User: A phenylalanine in a target loop, between an aspartate and a glycine, is the landmark of this site. The target is a CREG-like beta-barrel domain-containing protein from a Candidatus Rokubacteria bacterium, possibly just one domain, and the binder is a nanobody.

Target: MSPPPAAPQPSYAERARKLVQLAPAGMLSTVSRRHAGHPFGSVMPYALDEQGTPLFLISAMAVHTQNLEADPRASLLVTPPDWSDNPLAGERVTLMGRAARVADDRQSVARAAYLDRHPEASQWADFGDFGFWWLEVADIYYVGGFGSMGWVTPAEYATARP

Starting nanobody: QVQLVESGGGLVQAGDSLRLSCAASGLTFSNYIMGWFRQAPGREREFVASIDWEGRKVYGTDSVKGRFAISRDNAKNTMYLQMNSLKPEDTAVYYCAARPLDLAVRLNLYWGQGTQVTVSS

The predicted pose of the binder on its target:
């Protein structure tokens, strides 16, 4: 007797989208302006658009923002919220790309998306040194459990459902 | 307990100057980014200026930037807004605000009670 067909396994793109949707923050890497060429790490809360594009609300006074103004290349490492017992056994995803300021005509959409996910940010979002930025994703690397890992294209990522 | 107290508001004529003060207590002033906001009747509150612990400044609009100057005196736990060439459009309640430096800590934004500035034509 043949077993019933297995349920389809989620693609790496689907797993990446689910993880990015679940986690409230990631680790943003930027290129240091102060120490040229060195990576600089920041804890970075983010929101998402419908295609899973990360959205940041960051101060012009912050080091990572000064880095992005000098060199827009960045990556966002995302882990599950409760990874702590065995960090290398856990699922993770790296989103790589270029950060760009949200266009003036998209400000209200960005604000709404960010505050929906982080309503506490209404307290500081209106300080004039804060601005909204997208991470325009150029490549994705997904690592899952049991030796699962691989590159995901931006198109696969954007069209996957979380 | 954190308190922010604005002073220096009043009624003036167009073209006059005013200097607003915000005295802070109950916080380590040098750990905070300080700011001024204003709210005219029937309008949303708007950002005027901010100053960080190192003296870096941000202004809300080009009109404000050319006429207003924010400063701070960390020894006195006081922030200032020098307002020059005042216009009737500057009429509003002016609020002092404080937010912490470290975004990894839970953010509490503190507000003063406001001081009225009225500029007659």

How do they meet?

Expert: All structures and outcomes here are computed predictions, with no assay behind them. Numbering runs sequentially along each chain, without an antibody scheme. That phenylalanine is target F127, surrounded by binder F37, F47, S50, A97, R99 and L109. Binder I33 and D52 rest against target M61 in another loop. Each variant is compared with the parent sequence, the best design so far.

User: What happens with L101->V and V105->L together in the binder's CDR3?

Expert: Neither original residue touches the target steadily. The variant ranks about the same, and the parent sequence stays. The new side chains make no steady contact either, which may explain the indifference.

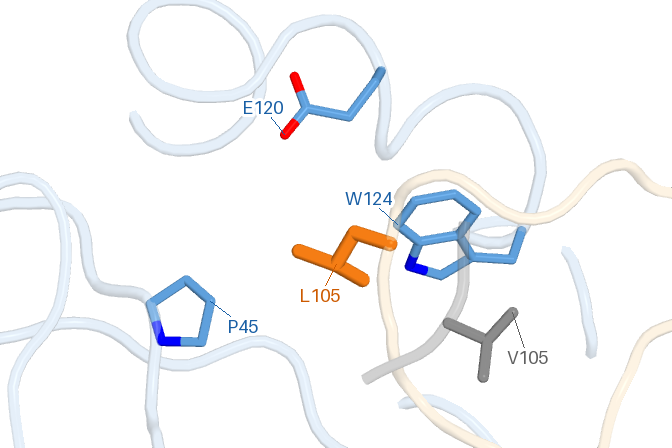
V105->L near target P45, E120 and W124, with the old side chain gray, the new orange and target residues blue. The close-ups each come from a single predicted structure, whose polar contacts are dashed; the text goes by what most predictions agree on, which may be fewer bonds.

User: And S50->Y in CDR2?

Expert: Binder S50 lies against target F127. Predicted binding is far weaker with tyrosine, and no reliable pose emerges. The ring is probably too large for this space.

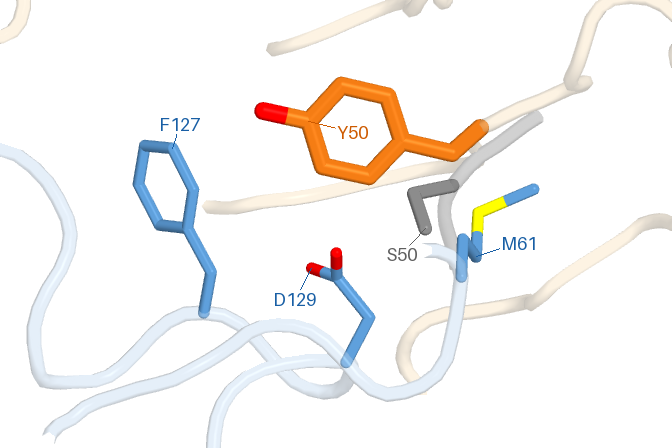
S50->Y with target M61, F127 and D129.

User: What about R99->Q in CDR3?

Expert: Binder R99 packs against target F127 and F130 and forms a salt bridge with D129. This variant ranks far worse. Its placement is uncertain, but shorter, neutral glutamine would give up the charge pairing and probably some packing.

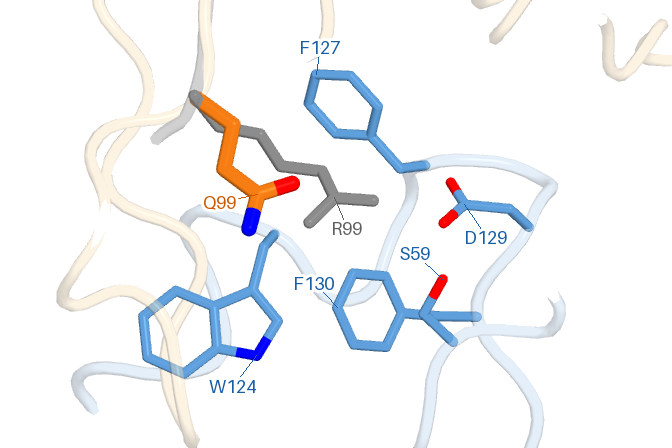
R99->Q overlaid on the parent pose, near target F127, D129 and F130.

User: How does A104->P fare?

Expert: Binder A104, in CDR3, has no lasting target contact. Proline ranks far worse and leaves no dependable pose. Contacts do not explain this, though proline's restricted backbone may distort the loop.

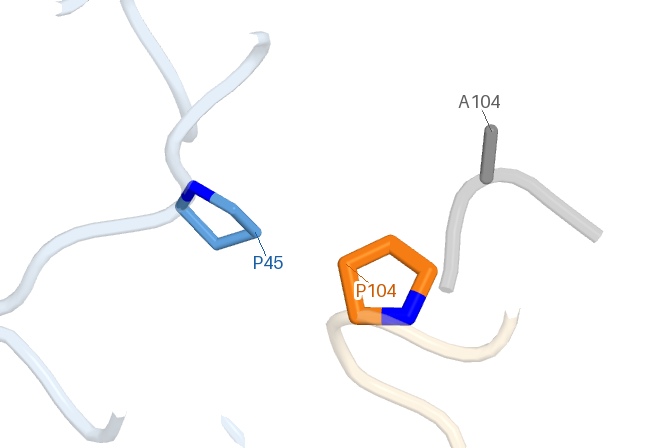
A104->P overlaid on the parent pose, near target P45.

User: What does L109->I do?

Expert: Binder L109, in CDR3, touches target Q123 and F127. Predicted binding is essentially unchanged, so the replacement is not kept. Isoleucine holds Q123 but exchanges F127 for W124, while binder L101 reaches target M61 and A62. The gains and loss may cancel.

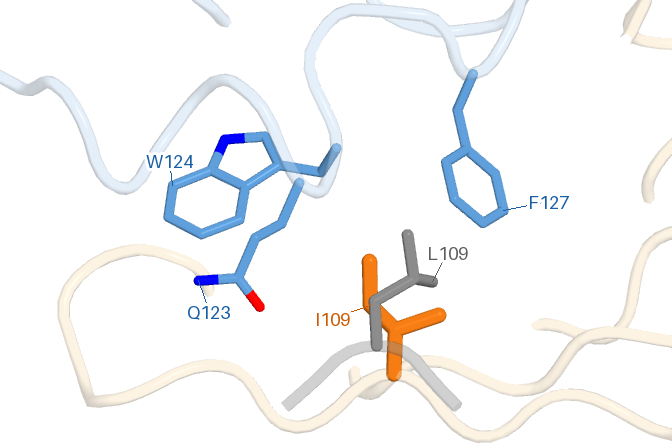
L109->I with target Q123, W124 and F127.

User: Suppose R99->F comes with L109->S?

Expert: Both original residues pack on target F127, and R99 also pairs with D129. Together the replacements rank far worse, with no trustworthy pose. Phenylalanine cannot hydrogen-bond to D129 and serine offers little hydrophobic surface, so either could be responsible.

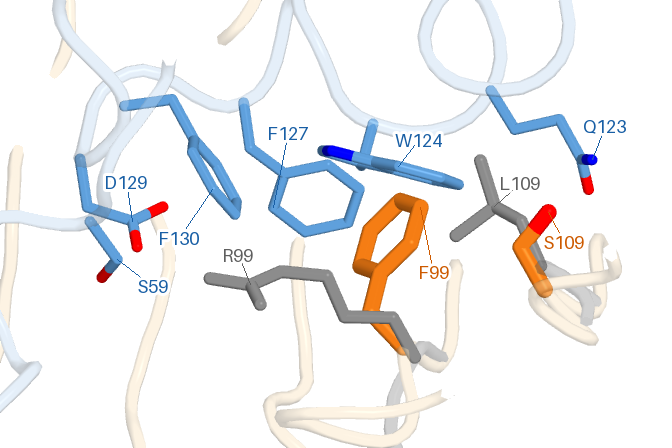
R99->F and L109->S overlaid on the parent pose, near target Q123, F127, D129 and F130.

User: And R99->Y with L107->I?

Expert: Binder R99 meets target F127, D129 and F130, while L107, also in CDR3, rests on W124. Predicted binding is far stronger, and this becomes the parent sequence. Y99 packs against the same residues and hydrogen-bonds to D129, whereas I107 has no steady contact.

The pose shifts too. Binder S50 now hydrogen-bonds to target D129, R56 bonds to the A60 backbone and V58 reaches M61, while F37 leaves D126. Tyrosine plausibly suits the site by offering a ring to the phenylalanines and a hydroxyl to the aspartate, but neither replacement can be credited alone.

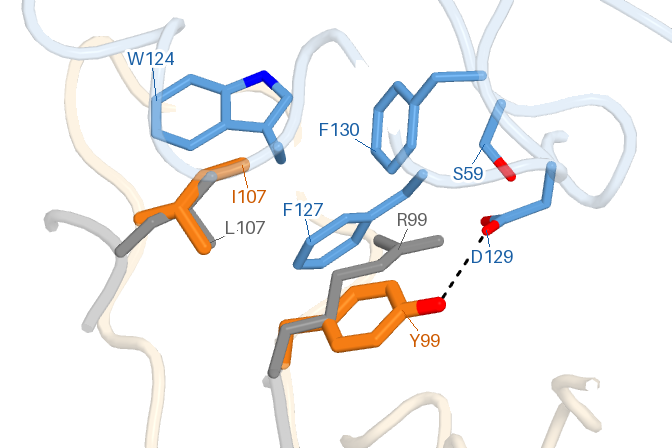
R99->Y and L107->I with target W124, F127, D129 and F130.

User: What comes of V58->W in CDR2?

Expert: Binder V58 now sits against target M61 and D129. Tryptophan ranks far worse, and the complex has no reliable pose. Its bulk likely crowds the target loops.

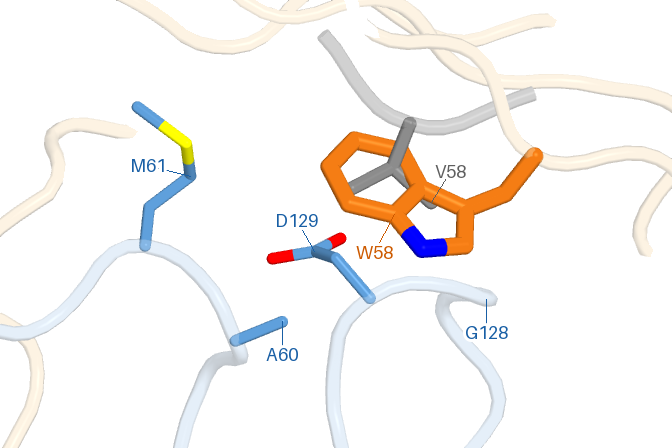
V58->W with target A60, M61, G128 and D129.

User: And I51->W, also in CDR2?

Expert: Binder I51 only grazes target M61. Predicted binding is far weaker, with the placement unresolved. So marginal a contact explains little, but tryptophan may disturb the nanobody's own packing.

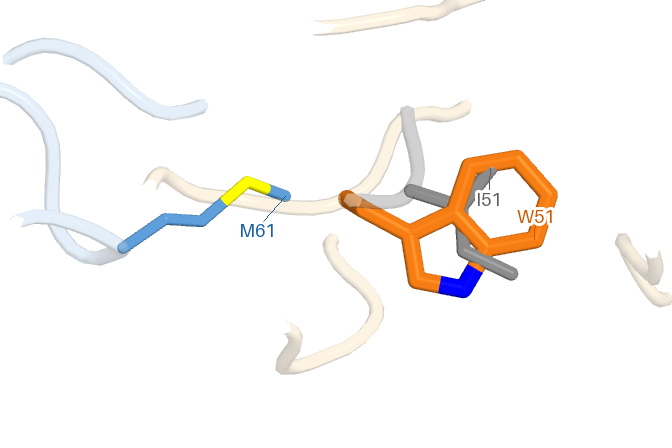
I51->W overlaid on the parent pose, near target M61.

User: What about L101->V alone?

Expert: In this parent sequence, binder L101 contacts target M61 and A62. The variant ranks better and is carried forward. Valine retains only A62, so added contact is not the reason. A shorter side chain may simply fit the shifted pose more comfortably.

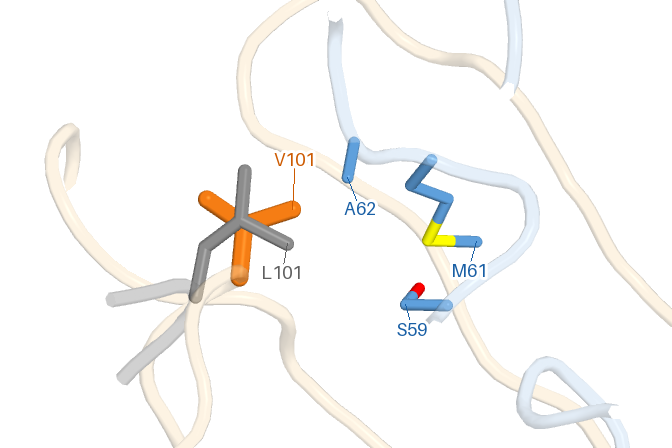
L101->V with target S59, M61 and A62.

User: And V105->L alone?

Expert: Binder V105 still lacks a steady partner. The ranking hardly moves, and valine stays. Leucine merely brushes target P45, probably too lightly to matter.

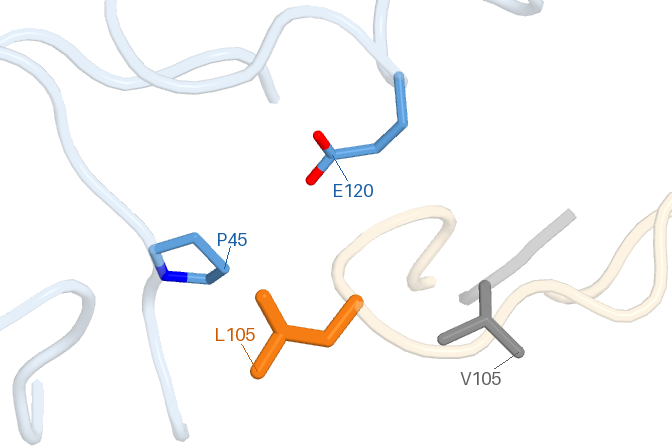
V105->L with target P45 and E120.

User: How about I33->V in CDR1?

Expert: Binder I33 packs against target M61. With valine, predicted binding is about the same, and I33 remains. Valine still reaches M61, suggesting that the extra carbon is dispensable.

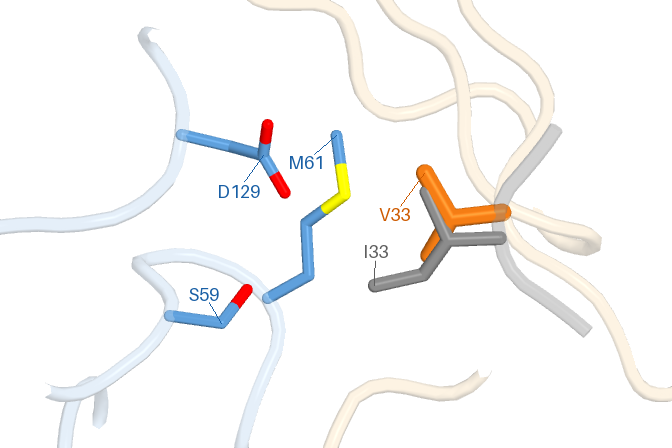
I33->V with target S59, M61 and D129.

User: What follows from V58->P?

Expert: Binder V58 leans on target M61 and D129. The variant ranks worse. Proline holds neither contact, and the interface rearranges: binder Y59 meets target D129, V105 meets W124, and L103 leaves W124 for M44. These additions apparently do not make up for the losses.

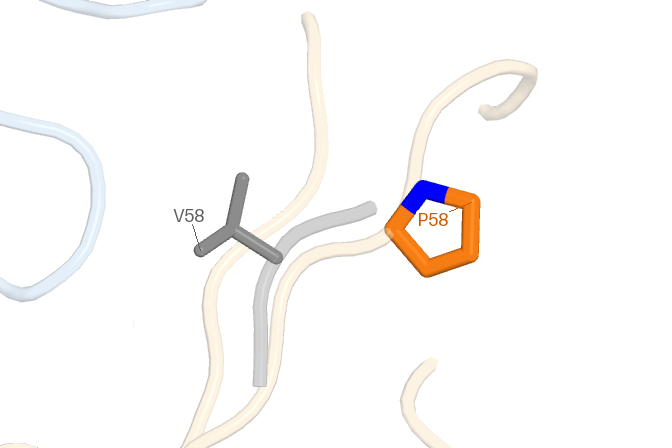
V58->P, with no target residue close enough to be drawn.

User: And V58->Q?

Expert: The same valine contacts, M61 and D129, are at stake. Predicted binding comes out far weaker. Glutamine touches D129 but not M61, and binder S50 loses its hydrogen bond to D129. Taken with tryptophan and proline, this suggests that the position needs a compact hydrophobic side chain that reaches the methionine.

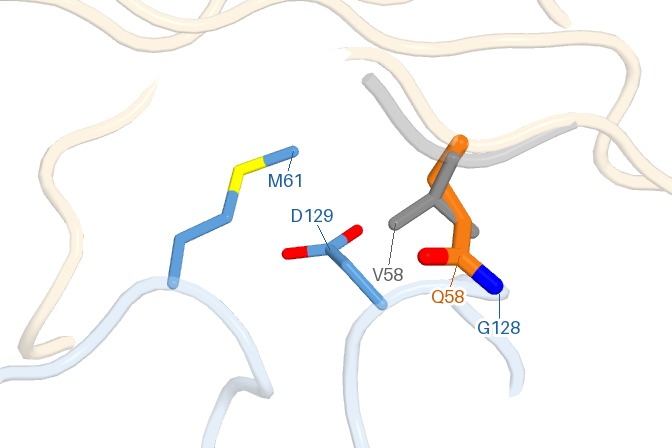
V58->Q with target M61, G128 and D129.

User: What does L109->P do?

Expert: Binder L109 currently packs on target F127. Proline ranks worse. It preserves that contact, but binder L103 loses target W124, perhaps because the constrained backbone repositions CDR3.

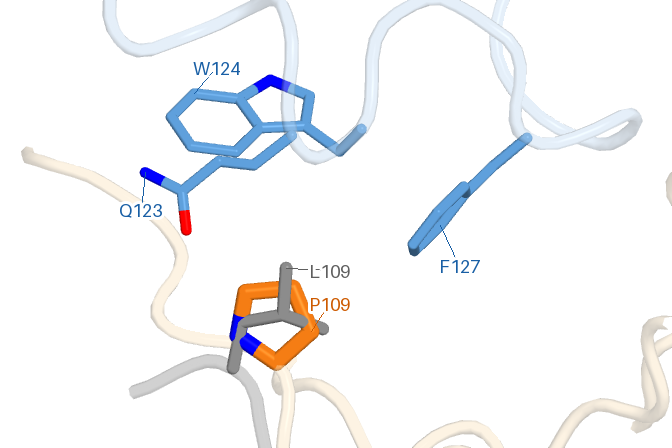
L109->P with target Q123, W124 and F127.

User: How does I33->T compare?

Expert: Binder I33 supplies packing against target M61. Here predicted binding is far weaker. Threonine scarcely reaches M61, and the binder loses the S50 bond to D129, the V101 contact with A62 and the L103 contact with W124, despite a new salt bridge from binder E54 to target R34. Since similarly sized valine is tolerated, polarity is the likely problem.

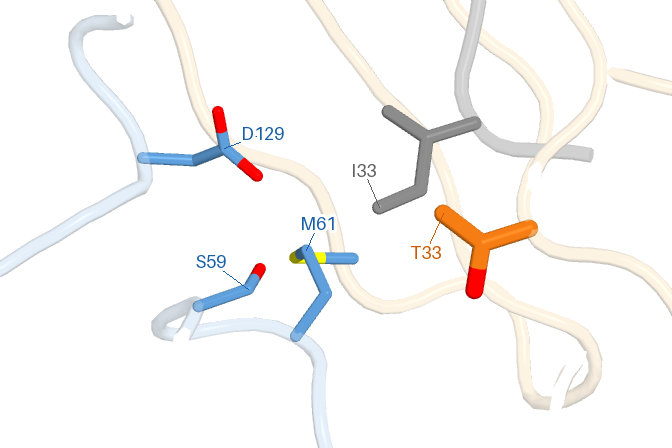
I33->T with target S59, M61 and D129.

User: What about S50->N?

Expert: Binder S50 hydrogen-bonds to target D129. The replacement ranks far worse. Asparagine keeps a hydrogen bond and adds packing on D129, so the contacts do not account for the drop. As with tyrosine, anything larger than serine may fit poorly here.

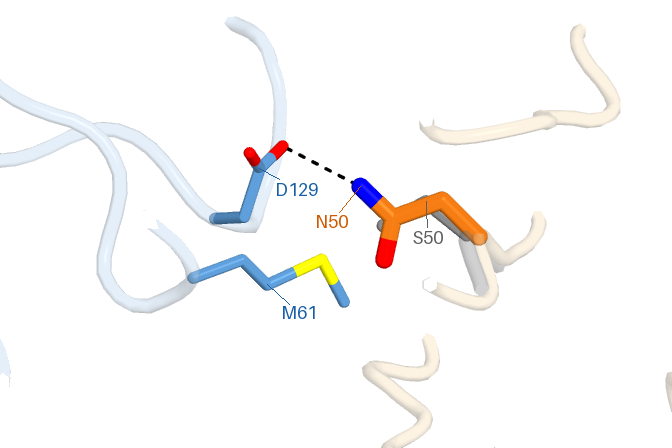
S50->N with target M61 and D129.

User: And L109->I in the present parent sequence?

Expert: Binder L109 rests on target F127. Predicted binding is stronger, and the replacement is kept. Isoleucine holds F127 while adding Q123 and W124, and binder V105 reaches target E120. In the starting design this replacement gives up F127, so the shifted pose may be what lets it span loop and helix.

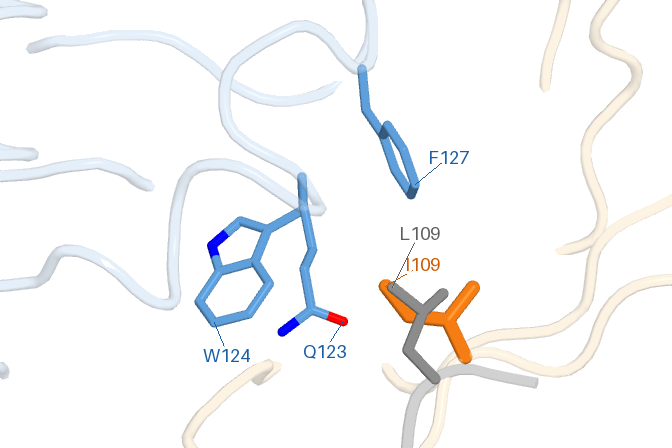
L109->I with target Q123, W124 and F127.

User: Which design is best overall?

Expert: The one carrying R99->Y, L101->V, L107->I and L109->I. It ranks far better than the start, and its predicted interface is confident.

Final nanobody: QVQLVESGGGLVQAGDSLRLSCAASGLTFSNYIMGWFRQAPGREREFVASIDWEGRKVYGTDSVKGRFAISRDNAKNTMYLQMNSLKPEDTAVYYCAAYPVDLAVRINIYWGQGTQVTVSS

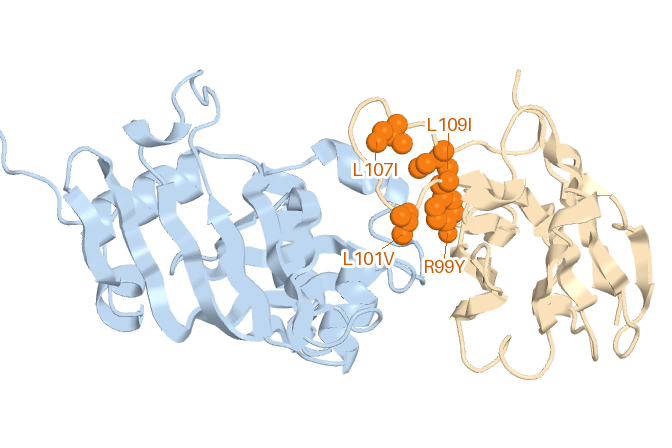
The whole final complex, with the target pale blue, the binder pale orange and the changed side chains as orange spheres.

User: What does this target want from a binder?

Expert: The predictions favor aromatic and hydrophobic cover for target F127, supplied by binder F37, F47, Y99, I109 and W111. Target D129 takes hydrogen bonds from a small serine at binder 50 and a tyrosine at 99, whose ring also meets F130.

Around target M61 and A62, they favor modest hydrophobic side chains: isoleucine or valine at binder 33, and valine at 58 and 101. Binder L103 and I109 cover target W124, while R56 bonds to the A60 backbone and forms a salt bridge with E69.

The replacements to avoid, by these predictions, are larger residues at binder 50, tryptophan at 51 or 58, polar residues at 33 or 58, glutamine at 99, and proline at 58, 104 or 109.